Student: How does a binder grip strands that expose valine, leucine and isoleucine when charged residues lie all around them? The target is a cupredoxin domain-containing protein from Bacillaceae, and the binder is a nanobody.

Target: MEKLPTIVMKPDSVEPASIEVQAGEPLVFHIKNQSKNKCHILQFPELSESVHMEQGRSGLLIIDPVPGTYTYGCKPHHGYMNENIKGTLILKPK

Starting nanobody: EVQLVESGGGLVQAGGSLRLSCAASGFTSNAILDTWYRQAPGKEREWVAAILPGYPPVYADSVKGRFTISRDNSKNTVYLQMNSLKPEDTAVYYCNVYDLARRRGIEEYWGQGTQVTVSS

Structure prediction before any mutation:
Amino acid sequence: MEKLPTIVMKPDSVEPASIEVQAGEPLVFHIKNQSKNKCHILQFPELSESVHMEQGRSGLLIIDPVPGTYTYGCKPHHGYMNENIKGTLILKPK
Amino acid sequence: EVQLVESGGGLVQAGGSLRLSCAASGFTSNAILDTWYRQAPGKEREWVAAILPGYPPVYADSVKGRFTISRDNSKNTVYLQMNSLKPEDTAVYYCNVYDLARRRGIEEYWGQGTQVTVSS
């Protein structure tokens, strides 16, 4: 049985660094915050999507983008996304 | 319209068990994401568990191993079996659904909630 795609917010990374999926139905992500309180918001800037996730918490994010390539990264409550800590979502056409 | 009714809450001693039910009406899709959330007084709503057909259930770390989410498609009902309950599980529990095929859910399909109180 396949697992839901999971994005883990870590102190110095977001994992995985790349996710490749085919377009179709909306995407459901399992999100976990293991950042040791270094970030609190997972963002997909090109999609204007974000989820607040406190340290040690988990949650779901549902997005429905068109095919394309998108960035995800995390930031603290006040501040900007760290440009050096990011992942890539590649959504291929069906 | 889609309607959700939670039930099964109550007062239970620590270490006890409860089974929550969420009866849904207004949809029959096989692409329904069922979720449970909870909210304690003065705290933000937190995700507890989810089940999507074709995938294993997923759980918040605080409930993993103690709670089990399941779905009975014949009754269009989702359950949350809660074992080894702790006082910190005290909250109003809400079910929610997202219909992936229709791209409708979360903000439209909330139930009224059911209170779970765990005494020490």
């Amino acid at each position: 049985m396949e697992k839901l795609p999971t994005i883990v917010m870590k102190p110095d990374s977001v994992e995985p660094a790349s996710i490749e999926v085919q377009a179709g139905e909306p995407l459901v992500f399992h999100i976990k915050n293991q950042s040791k309180n270094k970030c609190h918001i997972l963002q997909f800037p090109e999609l204007s999507e974000s989820v607040h996730m406190e340290q040690g918490r988990s949650g779901l994010l549902i997005i429905d983008p068109v095919p394309g390539t998108y960035t995800y990264g995390c930031k603290p409550h006040h501040g900007y996304m760290n440009e050096n800590i990011k992942g890539t979502l590649i959504l291929k056409p069906k | 319209e889609v309607q959700l009714v939670e039930s099964g809450g109550g007062l239970v001693q620590a270490g006890g068990s409860l089974r929550l039910s969420c009866a849904a009406s207004g949809f029959t899709s096989n692409a329904i994401l069922d979720t449970w959330y909870r909210q304690a007084p003065g705290k933000e709503r937190e995700w507890v568990a989810a089940i999507l057909p074709g995938y294993p259930p997923v759980y918040a770390d605080s409930v993993k191993g103690r709670f089990t989410i399941s779905r009975d498609n014949s009754k269009n009902t989702v359950y949350l079996q809660m074992n080894s309950l702790k006082p910190e599980d005290t909250a109003v529990y809400y079910c929610n659904v997202y219909d992936l095929a229709r791209r409708r859910g979360i903000e439209e399909y909330w139930g009224q909630g059911t209170q779970v109180t765990v005494s020490s």

Tutor: It has to cover the nonpolar patch while accommodating the charges. At the start, binder L33, W47, Y98 and I106 lie over the patch around target V28, L60 and I62, while binder Y55 and P56 meet the target's N-terminal loop. Binder E46, D61 and R103 form salt bridges with target R57, K32 and D64, respectively. Numbering is sequential along each chain and follows no antibody scheme. All structures and outcomes here come from comparing computed models, with nothing measured.

Student: The first round substitutes T to W at position 35, in CDR1. Is the variant predicted to outperform the starting design at binding?

Tutor: No, it is predicted to underperform badly. Binder T35 only grazes target L60, and with tryptophan the nanobody has no reliable placement on the target. There is probably too little room for so large a ring. The starting sequence remains the working design.

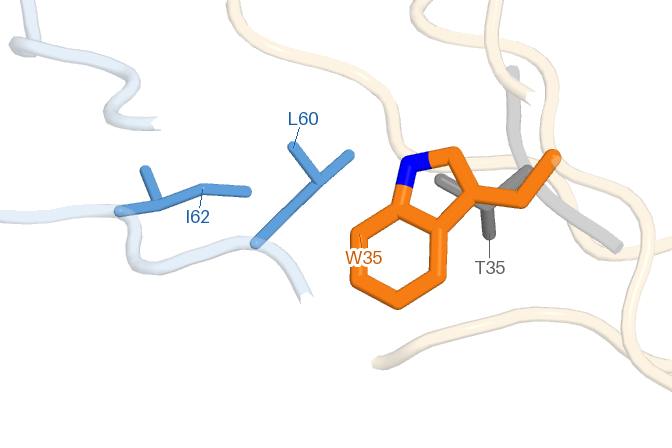
T to W at position 35 near target L60 and I62, with the old side chain gray, the new one orange and target residues blue. Each close-up shows one of several predicted models, with close polar atoms joined by dashes; some don't hold up in repeat predictions, and the text doesn't count them.

Student: Does A to K at position 31, also in CDR1, strengthen the modelled hold on the target?

Tutor: Yes, predicted binding strengthens, and K31 enters the working design. Both alanine and lysine make only glancing contact with target E25, so packing does not explain the gain. A positive charge near that glutamate plausibly supplies some attraction.

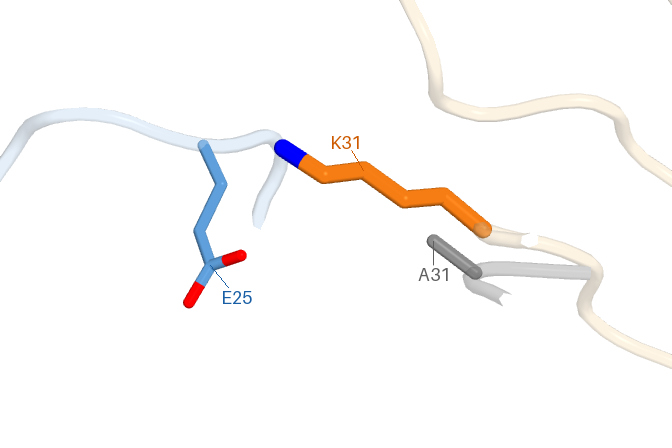
A to K at position 31, beside target E25.

Student: Should L to R at position 52, in CDR2, be considered a downgrade?

Tutor: Yes, a large predicted downgrade. Binder L52 rests against target V28. Arginine instead forms a salt bridge with target E25 and a hydrogen bond to the P26 backbone, while binder A50 and V58 lose their contacts with target L60 and H30. The new polar bonds apparently cannot repay the lost packing.

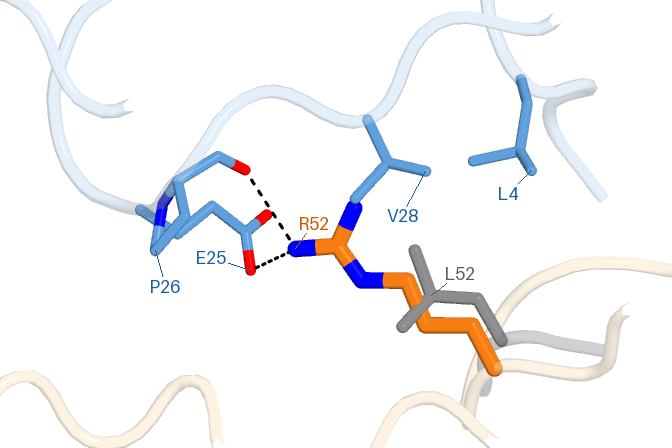
L to R at position 52, with target L4, E25, P26 and V28.

Student: How does Y to K at position 98, in CDR3, affect predicted affinity?

Tutor: It has no discernible effect in the prediction, so Y98 stays. Either residue lies against target I62, lysine presumably using its hydrocarbon stem. Binder L33, A50 and L100 lose their respective contacts with target V28, L60 and P26, and the contacts do not explain why that costs so little.

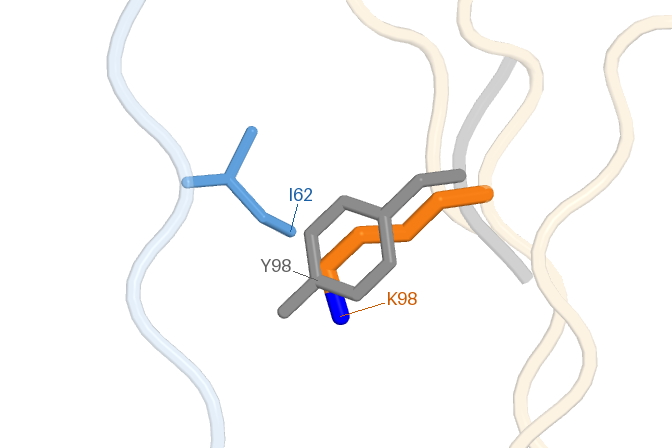
Y to K at position 98, beside target I62.

Student: Is R to Q at position 102, in CDR3, expected to outperform the working design?

Tutor: No, they are predicted to perform alike. Neither side chain keeps a consistent contact with the target in this comparison, which may be why removing the charge matters little. The working design keeps R102.

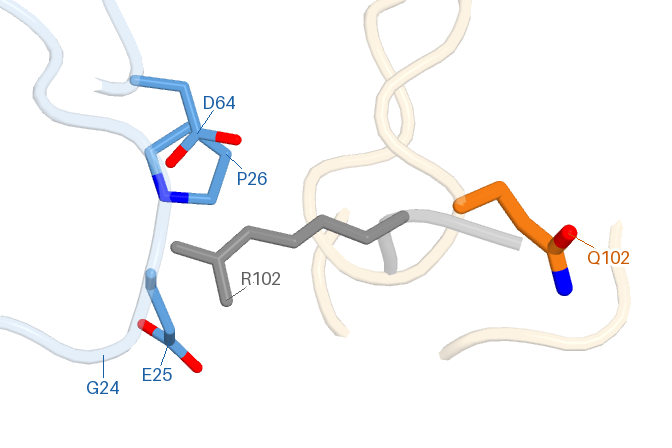
R to Q at position 102, with target G24, E25, P26 and D64.

Student: Does A to F at position 50, in CDR2, tighten the predicted grip?

Tutor: No, modelled binding gets much weaker. The methyl group of binder A50 sits against target L60, and the phenylalanine variant finds no convincing bound arrangement. A nonpolar ring suits leucine chemically, so size is the likelier problem.

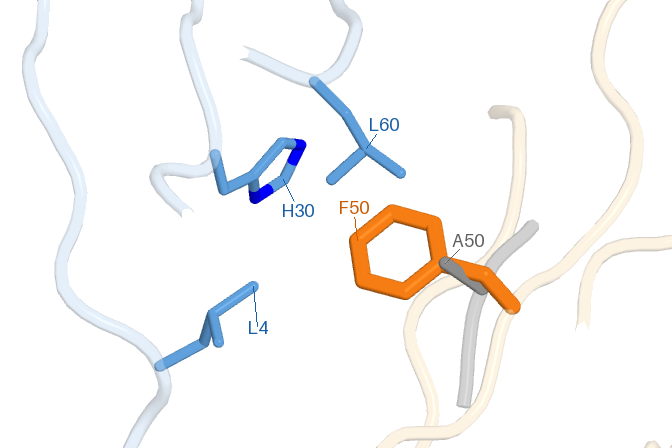
A to F at position 50, with target L4, H30 and L60.

Student: Would L to W at position 33, in CDR1, count as a downgrade?

Tutor: Yes, the prediction is a severe downgrade. In the working design, binder L33 spans target V28 and I62. With tryptophan, the placement of the nanobody becomes uncertain. I infer that leucine fits between those branched side chains in a way that a broad, rigid ring cannot.

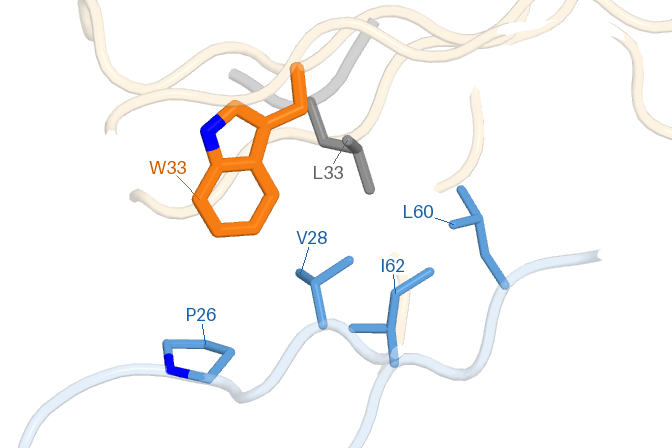
L to W at position 33, with the variant laid onto the earlier design's pose beside target P26, V28, L60 and I62.

Student: What does L to H at position 100, in CDR3, do to computed affinity?

Tutor: Computed affinity drops sharply. Histidine still meets target P26, as leucine does, but the nanobody shifts. Binder A50, P56 and V58 come away from target L60, K3 and H30, respectively. A more polar ring may sit differently on the proline and disturb the fit as far away as CDR2.

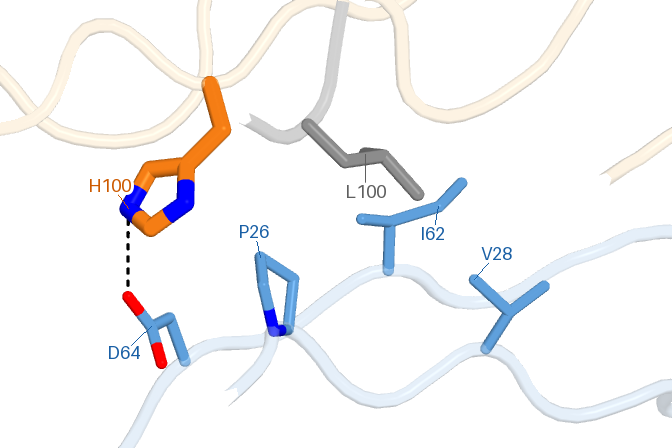
L to H at position 100, with target P26, V28, I62 and D64.

Student: Does Y to G at position 55, in CDR2, outperform the working design in the models?

Tutor: No, it is predicted to underperform by a wide margin. Binder Y55 lies along target E2, K3 and L4, whereas glycine holds no lasting contact. Binder P56 also loses target M1. Although binder L52 gains contact with target L4, that seems a poor replacement for the ring's surface.

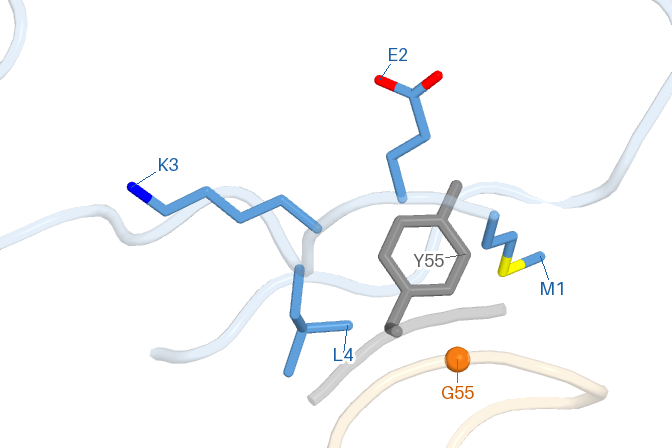
Y to G at position 55, with target M1, E2, K3 and L4.

Student: Does A to M at position 50 strengthen modelled binding?

Tutor: No, predicted binding is far weaker. Where alanine rests on target L60, methionine leaves the complex without a dependable arrangement. Since a flexible chain fares as phenylalanine does, the space probably accepts only a small residue.

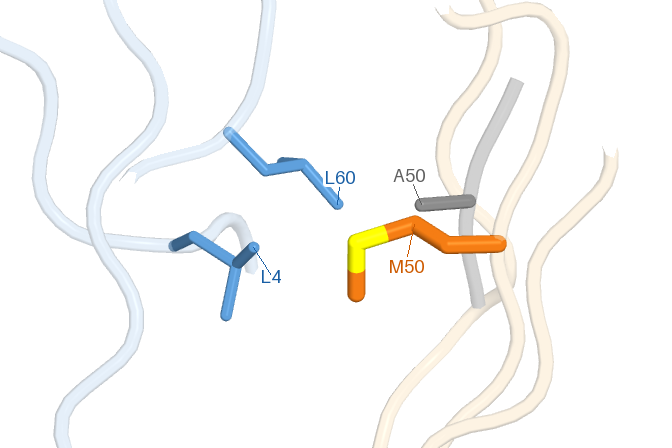
A to M at position 50, near target L4 and L60.

Student: Is K to T at position 31 a step down from the working design?

Tutor: Yes, a predicted downgrade, so K31 stays. Threonine, like lysine, just brushes target E25, and binder L100 gains contact with target V28. With both alanine and threonine trailing lysine, the positive charge looks like the useful feature.

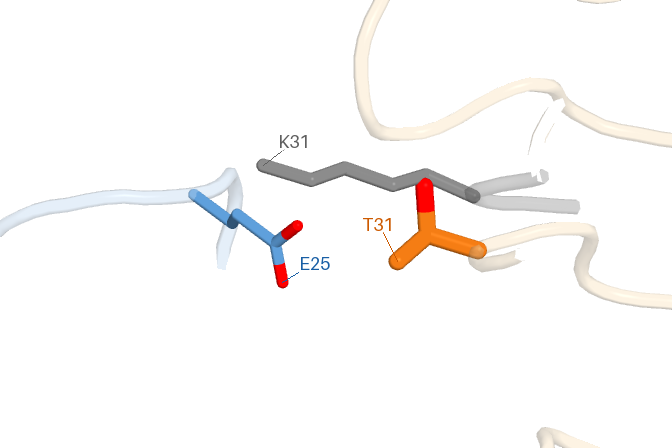
K to T at position 31, beside target E25.

Student: How does expected affinity respond to L to Y at position 100?

Tutor: Expected affinity decreases, though less than with histidine. Tyrosine keeps leucine's contact with target P26 and adds E25, so the contacts alone do not explain the loss. Both rings fall short, suggesting that leucine's aliphatic shape suits this spot better.

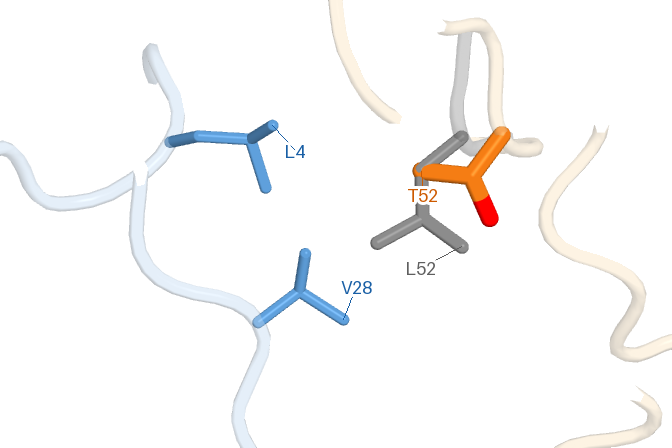
L to T at position 52, near target L4 and V28.

Student: Is the variant with Y to W at position 55 predicted to hold on more strongly?

Tutor: No.Predicted binding gets weaker. Tryptophan keeps tyrosine's contacts with target K3 and L4 but trades E2 for P5, and binder V58 loses target H30. Taken with glycine, this suggests that the position needs a ring of about tyrosine's size. Binder Y55 and L100 both stay.

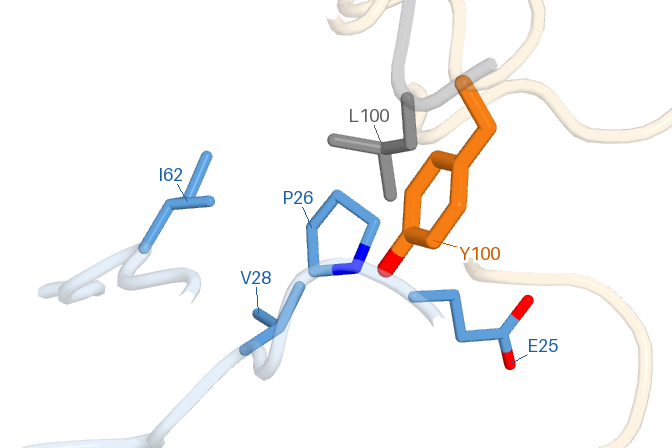
L to Y at position 100, with target E25, P26, V28 and I62.



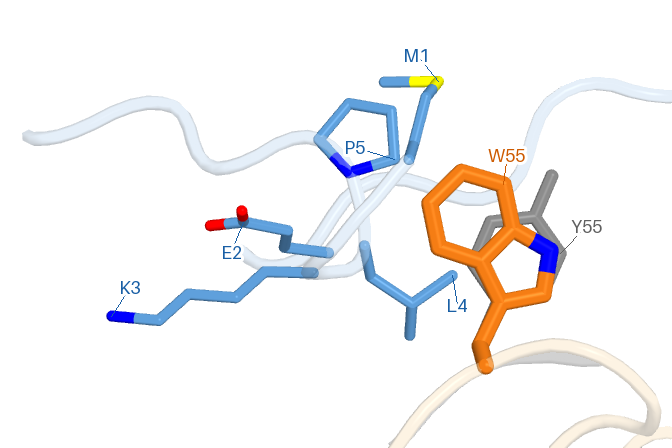
Y to W at position 55, with target M1, E2, K3, L4 and P5.

Student: The round just before those two substitutions is L to T at position 52, on the same working design. Is that variant predicted to outperform it?

Tutor: No, it is predicted to underperform greatly. Threonine lacks leucine's steady contact with target V28, and binder A50 and V58 lose target L60 and H30. Arginine brings the same losses, so leucine's nonpolar reach probably helps seat CDR2.

Student: Should P to E at position 56, in CDR2, be considered a downgrade?

Tutor: No, it is a predicted upgrade, and E56 joins the working design. Proline touches target M1 and K3. Glutamate keeps K3, and binder E56 and G54 both gain backbone-to-backbone hydrogen bonds with target E2. Proline has no amide hydrogen and restricts the chain, so its removal may matter more than the new charge.

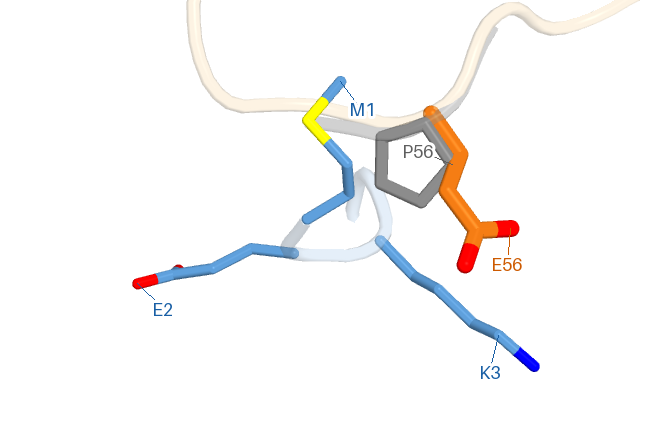
P to E at position 56, with target M1, E2 and K3.

Student: What is the effect of G to D at position 54, in CDR2, on predicted affinity?

Tutor: The prediction shows no discernible change, and G54 stays. Both residues make the backbone hydrogen bond with target E2, which apparently does not depend on this side chain.

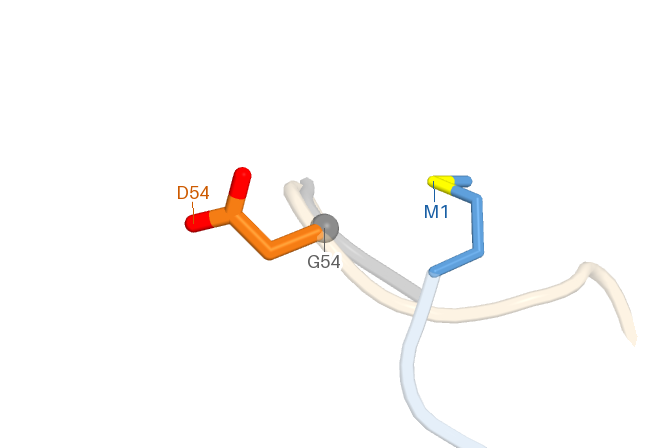
G to D at position 54, near target M1.

Student: Which design comes out best overall?

Tutor: The one carrying A to K at position 31 and P to E at position 56: EVQLVESGGGLVQAGGSLRLSCAASGFTSNKILDTWYRQAPGKEREWVAAILPGYEPVYADSVKGRFTISRDNSKNTVYLQMNSLKPEDTAVYYCNVYDLARRRGIEEYWGQGTQVTVSS

It is predicted to bind far better than the start, with a confidently modelled interface. In this model, binder K31 forms a salt bridge with target E25. Binder R102 also takes over from R103 at target G24 and D64, although the neutral glutamine substitution leaves its importance doubtful.

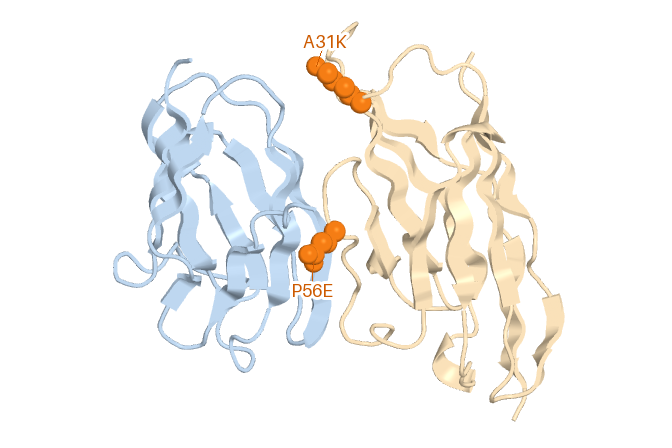
The final complex, with the target pale blue, the binder pale orange and the changed side chains K31 and E56 as orange spheres.

Student: What does this target want from a binder?

Tutor: The predictions favor closely fitted nonpolar side chains over target P26, V28, L60 and I62: leucine at binder positions 33, 52 and 100, with small residues at 35 and 50. At the edges, they favor a positive charge at binder position 31, tyrosine at 55, and a backbone at 54 and 56 that can pair with target E2. Binder W47, V58 and I106 and the E46 and D61 salt bridges persist, though no substitution tests them. The predictions disfavor adding bulk over the central patch, trading those leucines for polar or aromatic residues, and shrinking or enlarging Y55.